The target is an aminoglycoside phosphotransferase.

Target sequence: MTDGEATDGDATDGEVTAEGITARYYETESERVLTFEKGGSTAAVAQNREGYAMLKVRPTADGDELERYYGFDMALDHAAELLGVPPHDLPIPEDAADMGM

Starting minibinder sequence: SKAWRKEYREKQREFMKNIELSDKEVDETAKKLGMEPKNEEEREEYREPVKIFLFMKQLIKELKEEGKEEEIEELLKSLEKQPKVQEELKKVLQ

Folding the sequences together gives this model.
């Protein structure tokens, strides 16, 4: 994973920034992880790579799960609420696009 | 709408507080979803997904009774990447 110091409107390996929100995508052995950061606020959406494909929402990438959803748009709505932004402002890295397609 | 999504989350949270499932109930529902547990560890892993499916099933029944067709369609559309779940929920409408 690249440590991203993103600027507005920039995209780098697995990272995009828009509306002051930096989104990062990466995978672990067991999960696909999408993180969002705005200022000091964070949110994360994780999905199991195998088995059921629920979207798990956390306050941070490694934090305790808050809730899970079958629908990506519900998970993004929750993540947006954690950041205090409209859901449609969340930039989605290309690699994460099929998490809810 | 956006208000509907916040309402969805509140309803899910309330439902999850009060639901308890036996191991048999987990296994039966998980099987329908293509997630039949192979052992106790998987059964415990699938318990929360099964509970949430049952919430959505109850919610669709309530929405149907209330004539809220647009909300039903929005919920089903949100499940495009979850075809097994979507298929099972559509059976509630038949």
């Amino acid at each position: 994973m690249t440590d991203g110091e993103a600027t507005d409107g920039d995209a780098t390996d697995g990272e995009v920034t828009a509306e002051g929100i930096t989104a990062r995508y990466y995978e672990t052995e067991s999960e696909r992880v999408l993180t969002f950061e705005k200022g000091g606020s964070t949110a994360a959406v994780a999905q199991n790579r195998e088995g059921y494909a629920m979207l798990k929402v956390r306050p941070t990438a490694d934090g305790d799960e808050l809730e899970r959803y079958y629908g990506f748009d519900m998970a993004l709505d929750h993540a947006a609420e954690l950041l205090g932004v409209p859901p449609h402002d969340l930039p989605i890295p290309e690699d994460a696009a099929d998490m809810g397609m | 709408s956006k208000a509907w999504r916040k309402e969805y989350r509140e309803k899910q949270r309330e439902f999850m507080k009060n639901i308890e499932l036996s191991d048999k109930e987990v296994d039966e529902t998980a099987k329908k979803l293509g997630m039949e547990p192979k052992n106790e560890e998987e059964r415990e892993e699938y318990r929360e997904p099964v509970k949430i499916f049952l919430f959505m099933k109850q919610l669709i029944k309530e929405l149907k009774e209330e004539g809220k067709e647009e909300e039903i369609e929005e919920l089903l559309k949100s499940l495009e990447k979850q075809p097994k779940v979507q298929e099972e929920l559509k059976k509630v409408l038949q």

All structures and all gains or losses in binding described here are computed predictions, and none has been checked by experiment.

## Variant 1: Arg5Tyr

Problem: What does Arg5Tyr, in helix 1 of the binder, do to the starting design?

Solution: The change is predicted to be beneficial. Arg5 forms a salt bridge with target Asp73 and lies against target Met74 and Asp77. Tyrosine gives up the charge pair but rests against all three, and binder Leu75 gains contact with target Met74. The broad ring may cover this part of the target helix better. This becomes the best design so far.

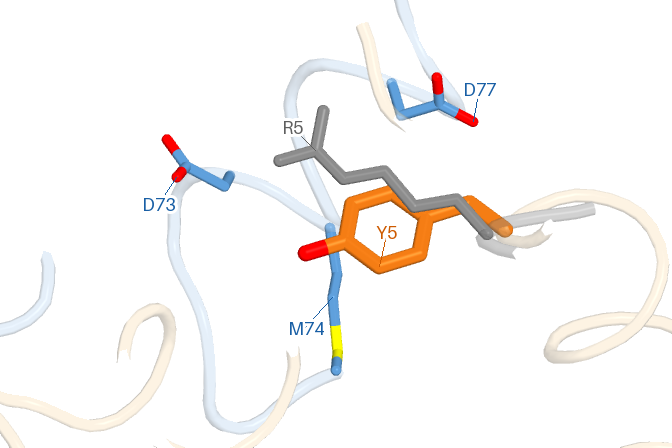
Arg5Tyr beside target Asp73, Met74 and Asp77, with the old side chain in gray, the new one in orange and target residues in blue. Dashes in these pictures mark polar contacts in a single prediction; the discussion ignores those that don't recur across predictions.

## Variant 2: Tyr8Ile, Arg13His, Glu45Phe

Problem: With Tyr5 in place, how does the binder respond to Tyr8Ile and Arg13His in helix 1, plus Glu45Phe in helix 3?

Solution: It becomes a poorer predicted binder, so the changes are dropped. Ile8 keeps the contact with target Met74 but loses target Tyr69, and His13 only grazes target Glu67, where arginine makes a salt bridge. Phe45 settles against target Tyr52, which glutamate hardly reaches, but that gain apparently cannot offset the losses.

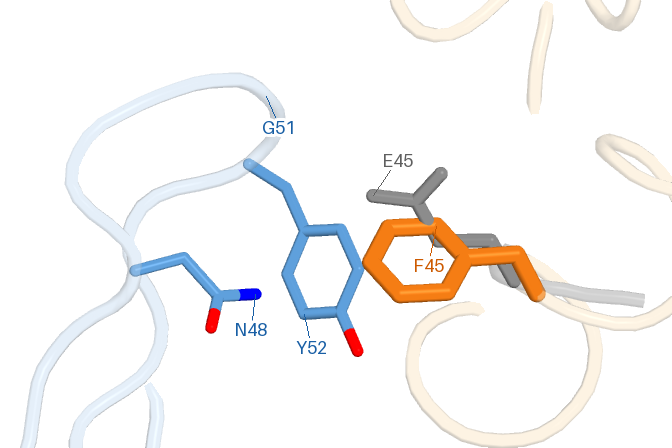
Glu45Phe with target Asn48, Gly51 and Tyr52.

## Variant 3: Gln12Arg, Arg13Thr, Ser78Asn

Problem: What follows from Gln12Arg and Arg13Thr in helix 1, together with Ser78Asn in helix 4?

Solution: The set is predicted to be strongly deleterious and is discarded. Like glutamine, Arg12 hydrogen-bonds to the backbone of target Arg68, and Asn78 meets target Asp73 more closely than serine does. The evident loss is the salt bridge to target Glu67, which short, uncharged Thr13 cannot make. That may contribute, though the contacts do not fully explain so large a drop.

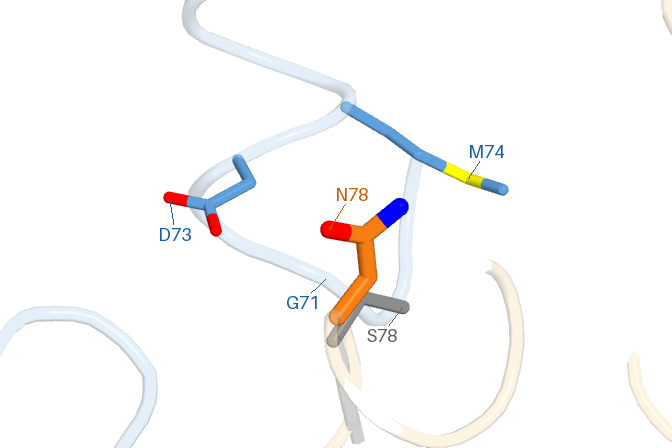
Ser78Asn with target Gly71, Asp73 and Met74.

## Variant 4: Tyr5Arg, Ile52Phe, Gln82Asp

Problem: What if the reversal Tyr5Arg comes with Ile52Phe in helix 3 and Gln82Asp in the loop after helix 4?

Solution: This is a far poorer predicted binder and is not kept. In the best design so far, Ile52 nestles against target Met54, Arg68 and Tyr70, while Gln82 hydrogen-bonds to the backbone of target Ala53 and Tyr70. The variant cannot be placed reliably on the target, so its contacts are unknown. Besides giving up Tyr5, it may crowd position 52 or remove a needed hydrogen-bond donor at 82.

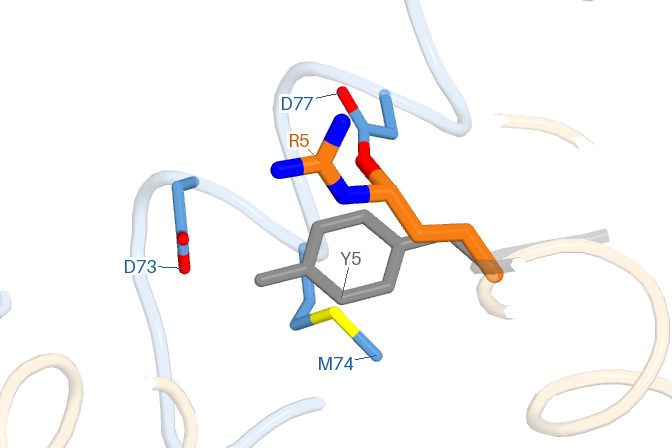
Tyr5Arg with target Asp73, Met74 and Asp77.

## Variant 5: Ser1Ile

Problem: Does Ser1Ile, at the binder's N-terminus, make a difference?

Solution: The change is predicted to be deleterious, and serine stays. Ser1 touches target Pro87, whereas Ile1 finds no stable partner. A small polar residue may suit this chain end better than a hydrophobic one.

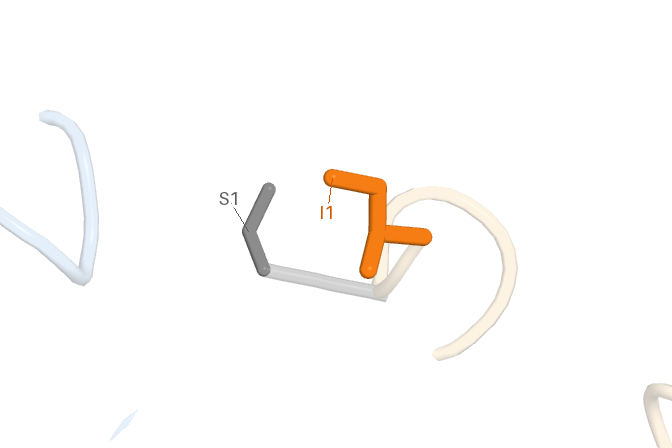
Ser1Ile, with the old binder laid onto the new pose and no target residue near enough to draw.

## Variant 6: Arg9Tyr, Ser78Tyr

Problem: How do two new tyrosines fare, Arg9Tyr in helix 1 and Ser78Tyr in helix 4?

Solution: Together they give a poorer predicted binder, so neither is retained. Tyr78 reaches further than serine, covering target Asp73, Met74 and Asp77 and hydrogen-bonding to the last. Tyr9 touches target His78 and Glu81 but lacks arginine's salt bridges to target Asp77 and Glu81. Binder Arg13 also loses target Glu67. The charge pairs seem to be worth more than the added packing.

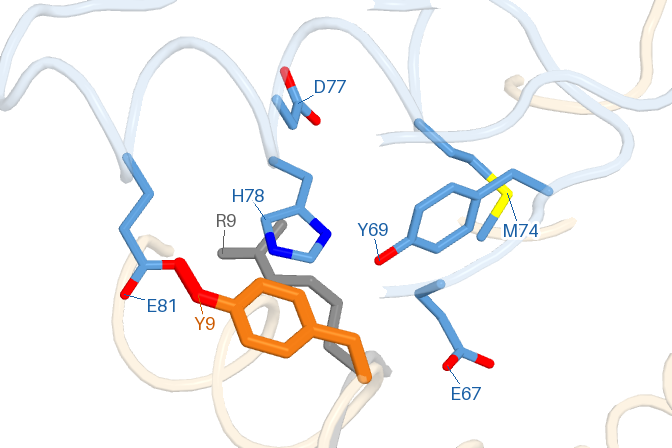
Arg9Tyr among target residues including Tyr69, Asp77, His78 and Glu81.

## Variant 7: Arg9Tyr, Gln12His

Problem: What happens when Arg9Tyr is paired instead with Gln12His, one turn along helix 1?

Solution: The pair is predicted to be highly deleterious and is set aside. Tyr9 keeps target His78 but again forfeits both salt bridges. His12 hydrogen-bonds to target Glu67 in place of glutamine's bond to the backbone of target Arg68. Helix 1 plausibly loses two anchors at once.

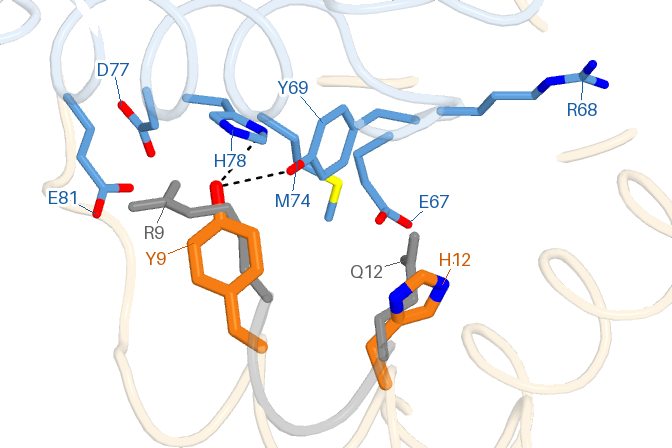
Arg9Tyr and Gln12His near target Glu67, Arg68, Asp77, His78 and Glu81.

## Variant 8: Glu45Asn, Lys81Arg, Val85Leu

Problem: What is the effect of Glu45Asn in helix 3, Lys81Arg in the loop after helix 4 and Val85Leu in helix 5?

Solution: The combination is predicted to be neutral, and the best design so far stands. Position 45 goes from marginal contact to none that persists, and Leu85 sits on target Tyr70 as valine does. Lys81 lies against target Gly100 and Met101, while Arg81 keeps Met101 and hydrogen-bonds to the backbone of target Ala97 and Met99. Despite those new bonds, no net gain appears.

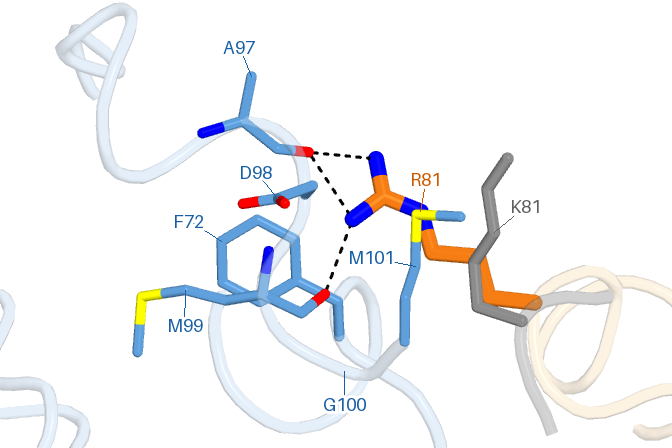
Lys81Arg with target Phe72 and Ala97 through Met101.

## Variant 9: Glu74Met, Lys81Gly

Problem: How does the binder fare with Glu74Met in helix 4 and Lys81Gly in the following loop?

Solution: It is a better predicted binder, and both changes carry forward. Gly81 trades lysine's side-chain packing for a backbone-to-backbone hydrogen bond with target Gly100, perhaps because glycine lets the loop approach closely. Binder position 74 has no lasting target contact before or after, but an indirect contribution cannot be excluded. The gain comes even though binder Tyr5 loses target Asp73 and binder Leu75 loses target Met74.

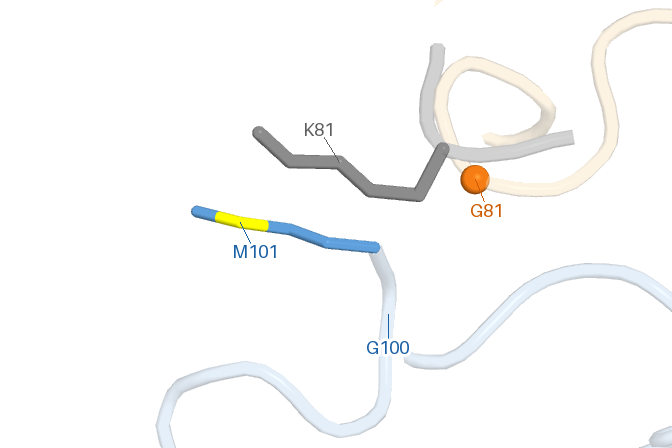
Lys81Gly beside target Gly100 and Met101.

## Variant 10: Pro49Asp, Leu79Phe, Gln82Asn

Problem: What comes of Pro49Asp in helix 3, Leu79Phe in helix 4 and Gln82Asn in the loop beyond it?

Solution: These changes are predicted to be deleterious and are left behind. Asp49 preserves proline's contacts with target Met54 and Tyr70, adding contact with target Tyr52 and a salt bridge to target Arg68. Phe79, like leucine, leans on Tyr70. Asn82 keeps the bond to the Tyr70 backbone but loses the one to target Ala53. Its shorter reach is a possible cause, though it is not tested alone.

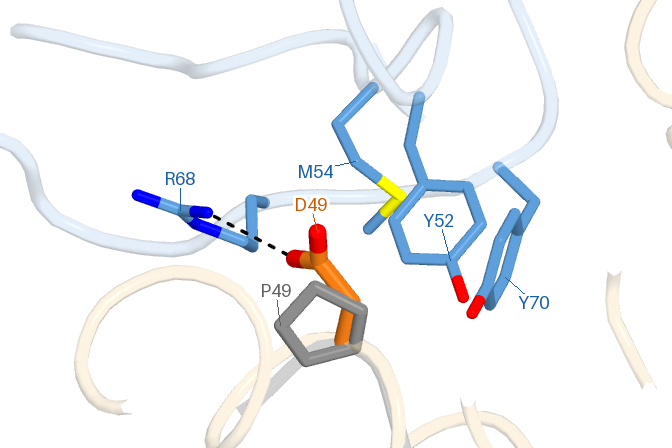
Pro49Asp with target Tyr52, Met54, Arg68 and Tyr70.

## Variant 11: Phe53Arg, Ser78Thr

Problem: Do Phe53Arg in helix 3 and Ser78Thr in helix 4 shift the balance?

Solution: The predicted effect is neutral, and neither is adopted. Arg53 maintains phenylalanine's contact with target Tyr70 and adds a hydrogen bond to target Tyr52. Thr78 meets target Met74, which serine only brushes. Arginine's long side chain may stand in for the ring without improving on it.

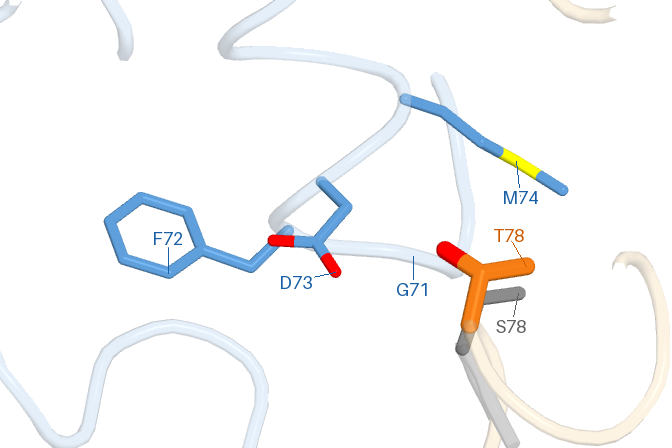
Ser78Thr with target Gly71, Phe72, Asp73 and Met74.

## Variant 12: Arg9Asn

Problem: What does Arg9Asn in helix 1 do by itself?

Solution: The result is a poorer predicted binder, so arginine remains. Asn9 hydrogen-bonds to target Tyr69 but loses target His78 and the salt bridges to target Asp77 and Glu81. The bridge from binder Arg13 to target Glu67 disappears too. This single change supports the inference that position 9 needs length and positive charge to serve the acidic patch.

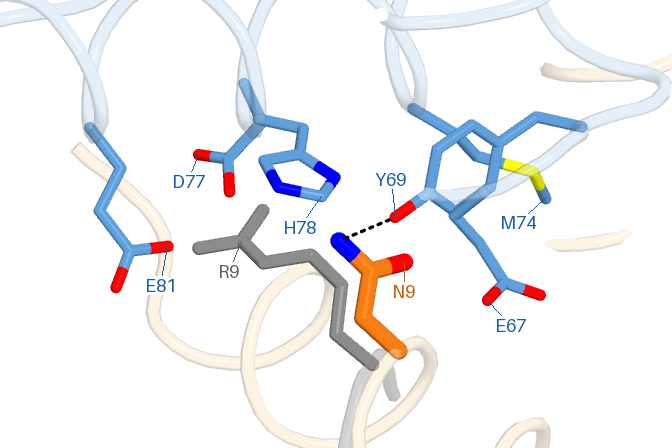
Arg9Asn near target Glu67, Tyr69, Asp77, His78 and Glu81.

## Variant 13: Lys2Ser, Tyr5Ala, Ser78Asp

Problem: What happens with Lys2Ser and Tyr5Ala in helix 1, plus Ser78Asp in helix 4?

Solution: The trio is predicted to be beneficial and gives the new best design so far. Position 2 only skims target Asp77 either way, and Ala5 keeps Asp77 while losing target Met74. Where serine makes little contact, Asp78 fits against target Gly71 and Asp73 and hydrogen-bonds to the backbone of target Phe72, Asp73 and Met74.

Those three residues begin a helix, where free backbone NH groups welcome a carboxylate. Such capping may outweigh repulsion from nearby Asp73, although its contribution cannot be separated from the other two changes.

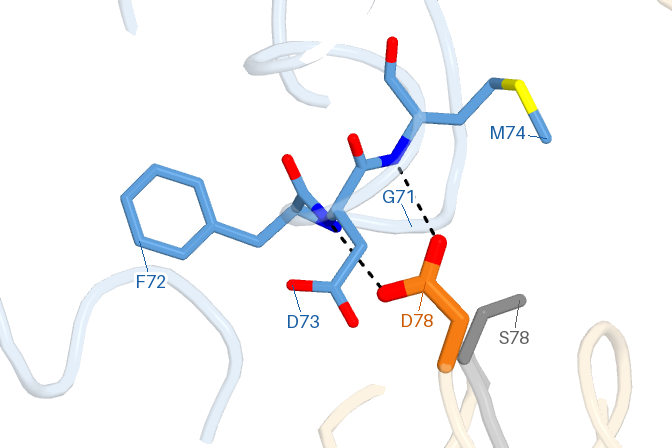
Ser78Asp beside target Gly71, Phe72, Asp73 and Met74.

## Variant 14: Ala5Ile, Gln12Phe

Problem: How does this design take two hydrophobic changes in helix 1, Ala5Ile and Gln12Phe?

Solution: It becomes a much poorer predicted binder, and both are dropped. Ile5 touches target Asp77 just as alanine does. Phe12 lies against target Glu67, but its ring cannot replace the hydrogen bond to the backbone of target Arg68. Binder Gly81 and Gln82 also lose their bonds to target Gly100 and Ala53, respectively, suggesting a wider shift in fit.

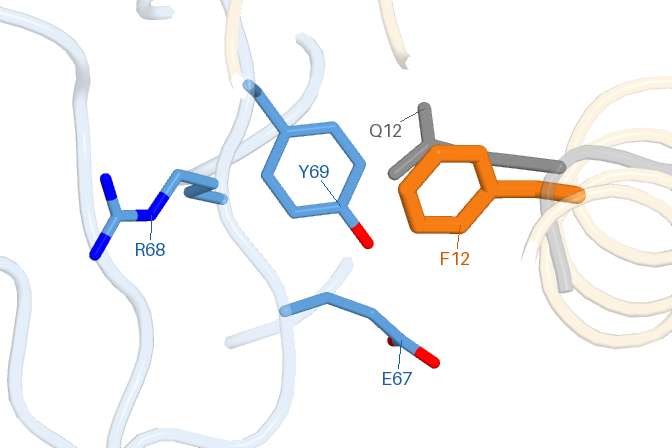
Gln12Phe with target Glu67, Arg68 and Tyr69.

## Variant 15: Ala5Met, Arg9Trp, Asp78His

Problem: What do Ala5Met and Arg9Trp in helix 1 do alongside Asp78His in helix 4?

Solution: They are predicted to be strongly deleterious and are not kept. Met5 adds contact with target Met74, and Trp9 spreads over target Tyr69, Asp77, His78 and Glu81 without arginine's salt bridges. Binder His78 touches target Met74 but makes none of aspartate's backbone bonds. Bulk appears to be a poor substitute for these polar interactions.

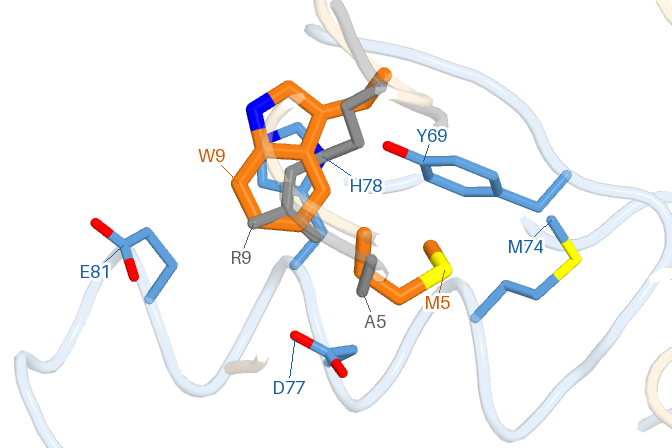
Arg9Trp and Ala5Met with target Tyr69, Met74, Asp77, His78 and Glu81.

## Variant 16: Asp78Tyr, Gly81Val

Problem: What results from Asp78Tyr in helix 4 and Gly81Val in the adjoining loop?

Solution: This variant is a far poorer predicted binder and is discarded. Tyr78 rests on target Asp73 and Met74, and Val81 on target Gly100 and Met101. Both positions lose their hydrogen bonds to the target backbone, which probably explains the drop, though the share of each is unknown.

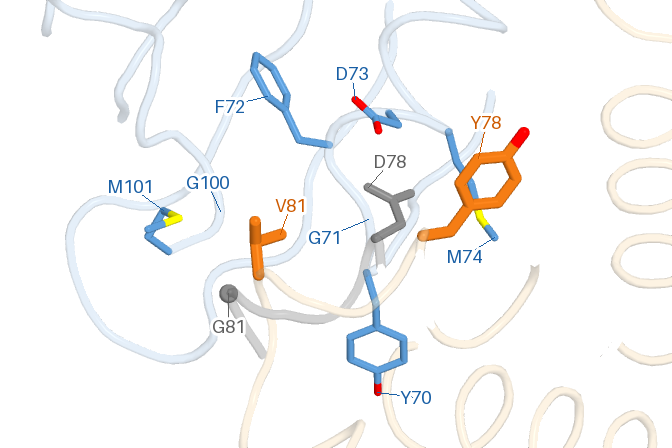
Asp78Tyr and Gly81Val with target Tyr70 through Met74, Gly100 and Met101.

## What the predictions favor

The best design overall is variant 13, a far better predicted binder than the start. It carries Lys2Ser, Arg5Ala, Glu74Met, Ser78Asp and Lys81Gly.

Final sequence: SSAWAKEYREKQREFMKNIELSDKEVDETAKKLGMEPKNEEEREEYREPVKIFLFMKQLIKELKEEGKEEEIEMLLKDLEGQPKVQEELKKVLQ

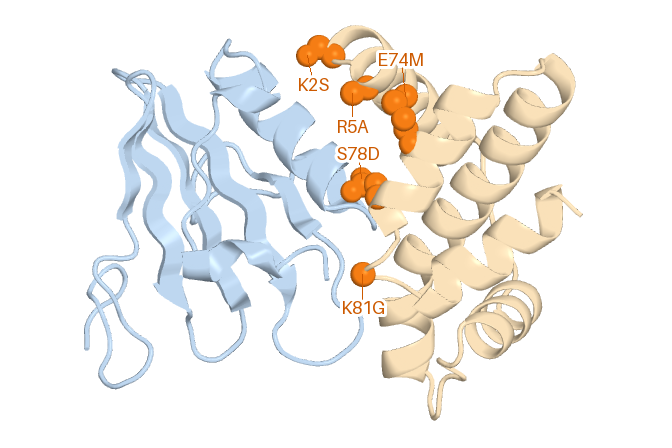
The final complex, with the target in pale blue, the binder in pale orange and side chains that differ from the start as orange spheres.

On binder helix 1, the predictions favor long, positive side chains facing the target's acids: Arg9 for Asp77 and Glu81, and Arg13 for Glu67. Binder Tyr8 covers target Tyr69 and Met74. Position 5 needs no charge, as tyrosine and alanine each appear in an improved design.

They also favor hydrogen bonds to the target backbone, made by binder Gln12 to Arg68, Asp78 to the helix beginning at Phe72, Gly81 to Gly100, and Gln82 to Ala53 and Tyr70. The evidence for each comes from combined changes. Nonpolar binder residues Pro49, Ile52, Phe53, Leu79 and Val85 gather around target Tyr70, with some apparent tolerance at 53 and 85.

The predictions disfavor removing the charge at binder positions 9 or 13, replacing either interface glutamine, putting aromatic rings at 78 and placing isoleucine at the N-terminus. Across these variants, trading salt bridges or backbone hydrogen bonds for extra bulk generally lowers predicted binding, with Arg5Tyr the exception.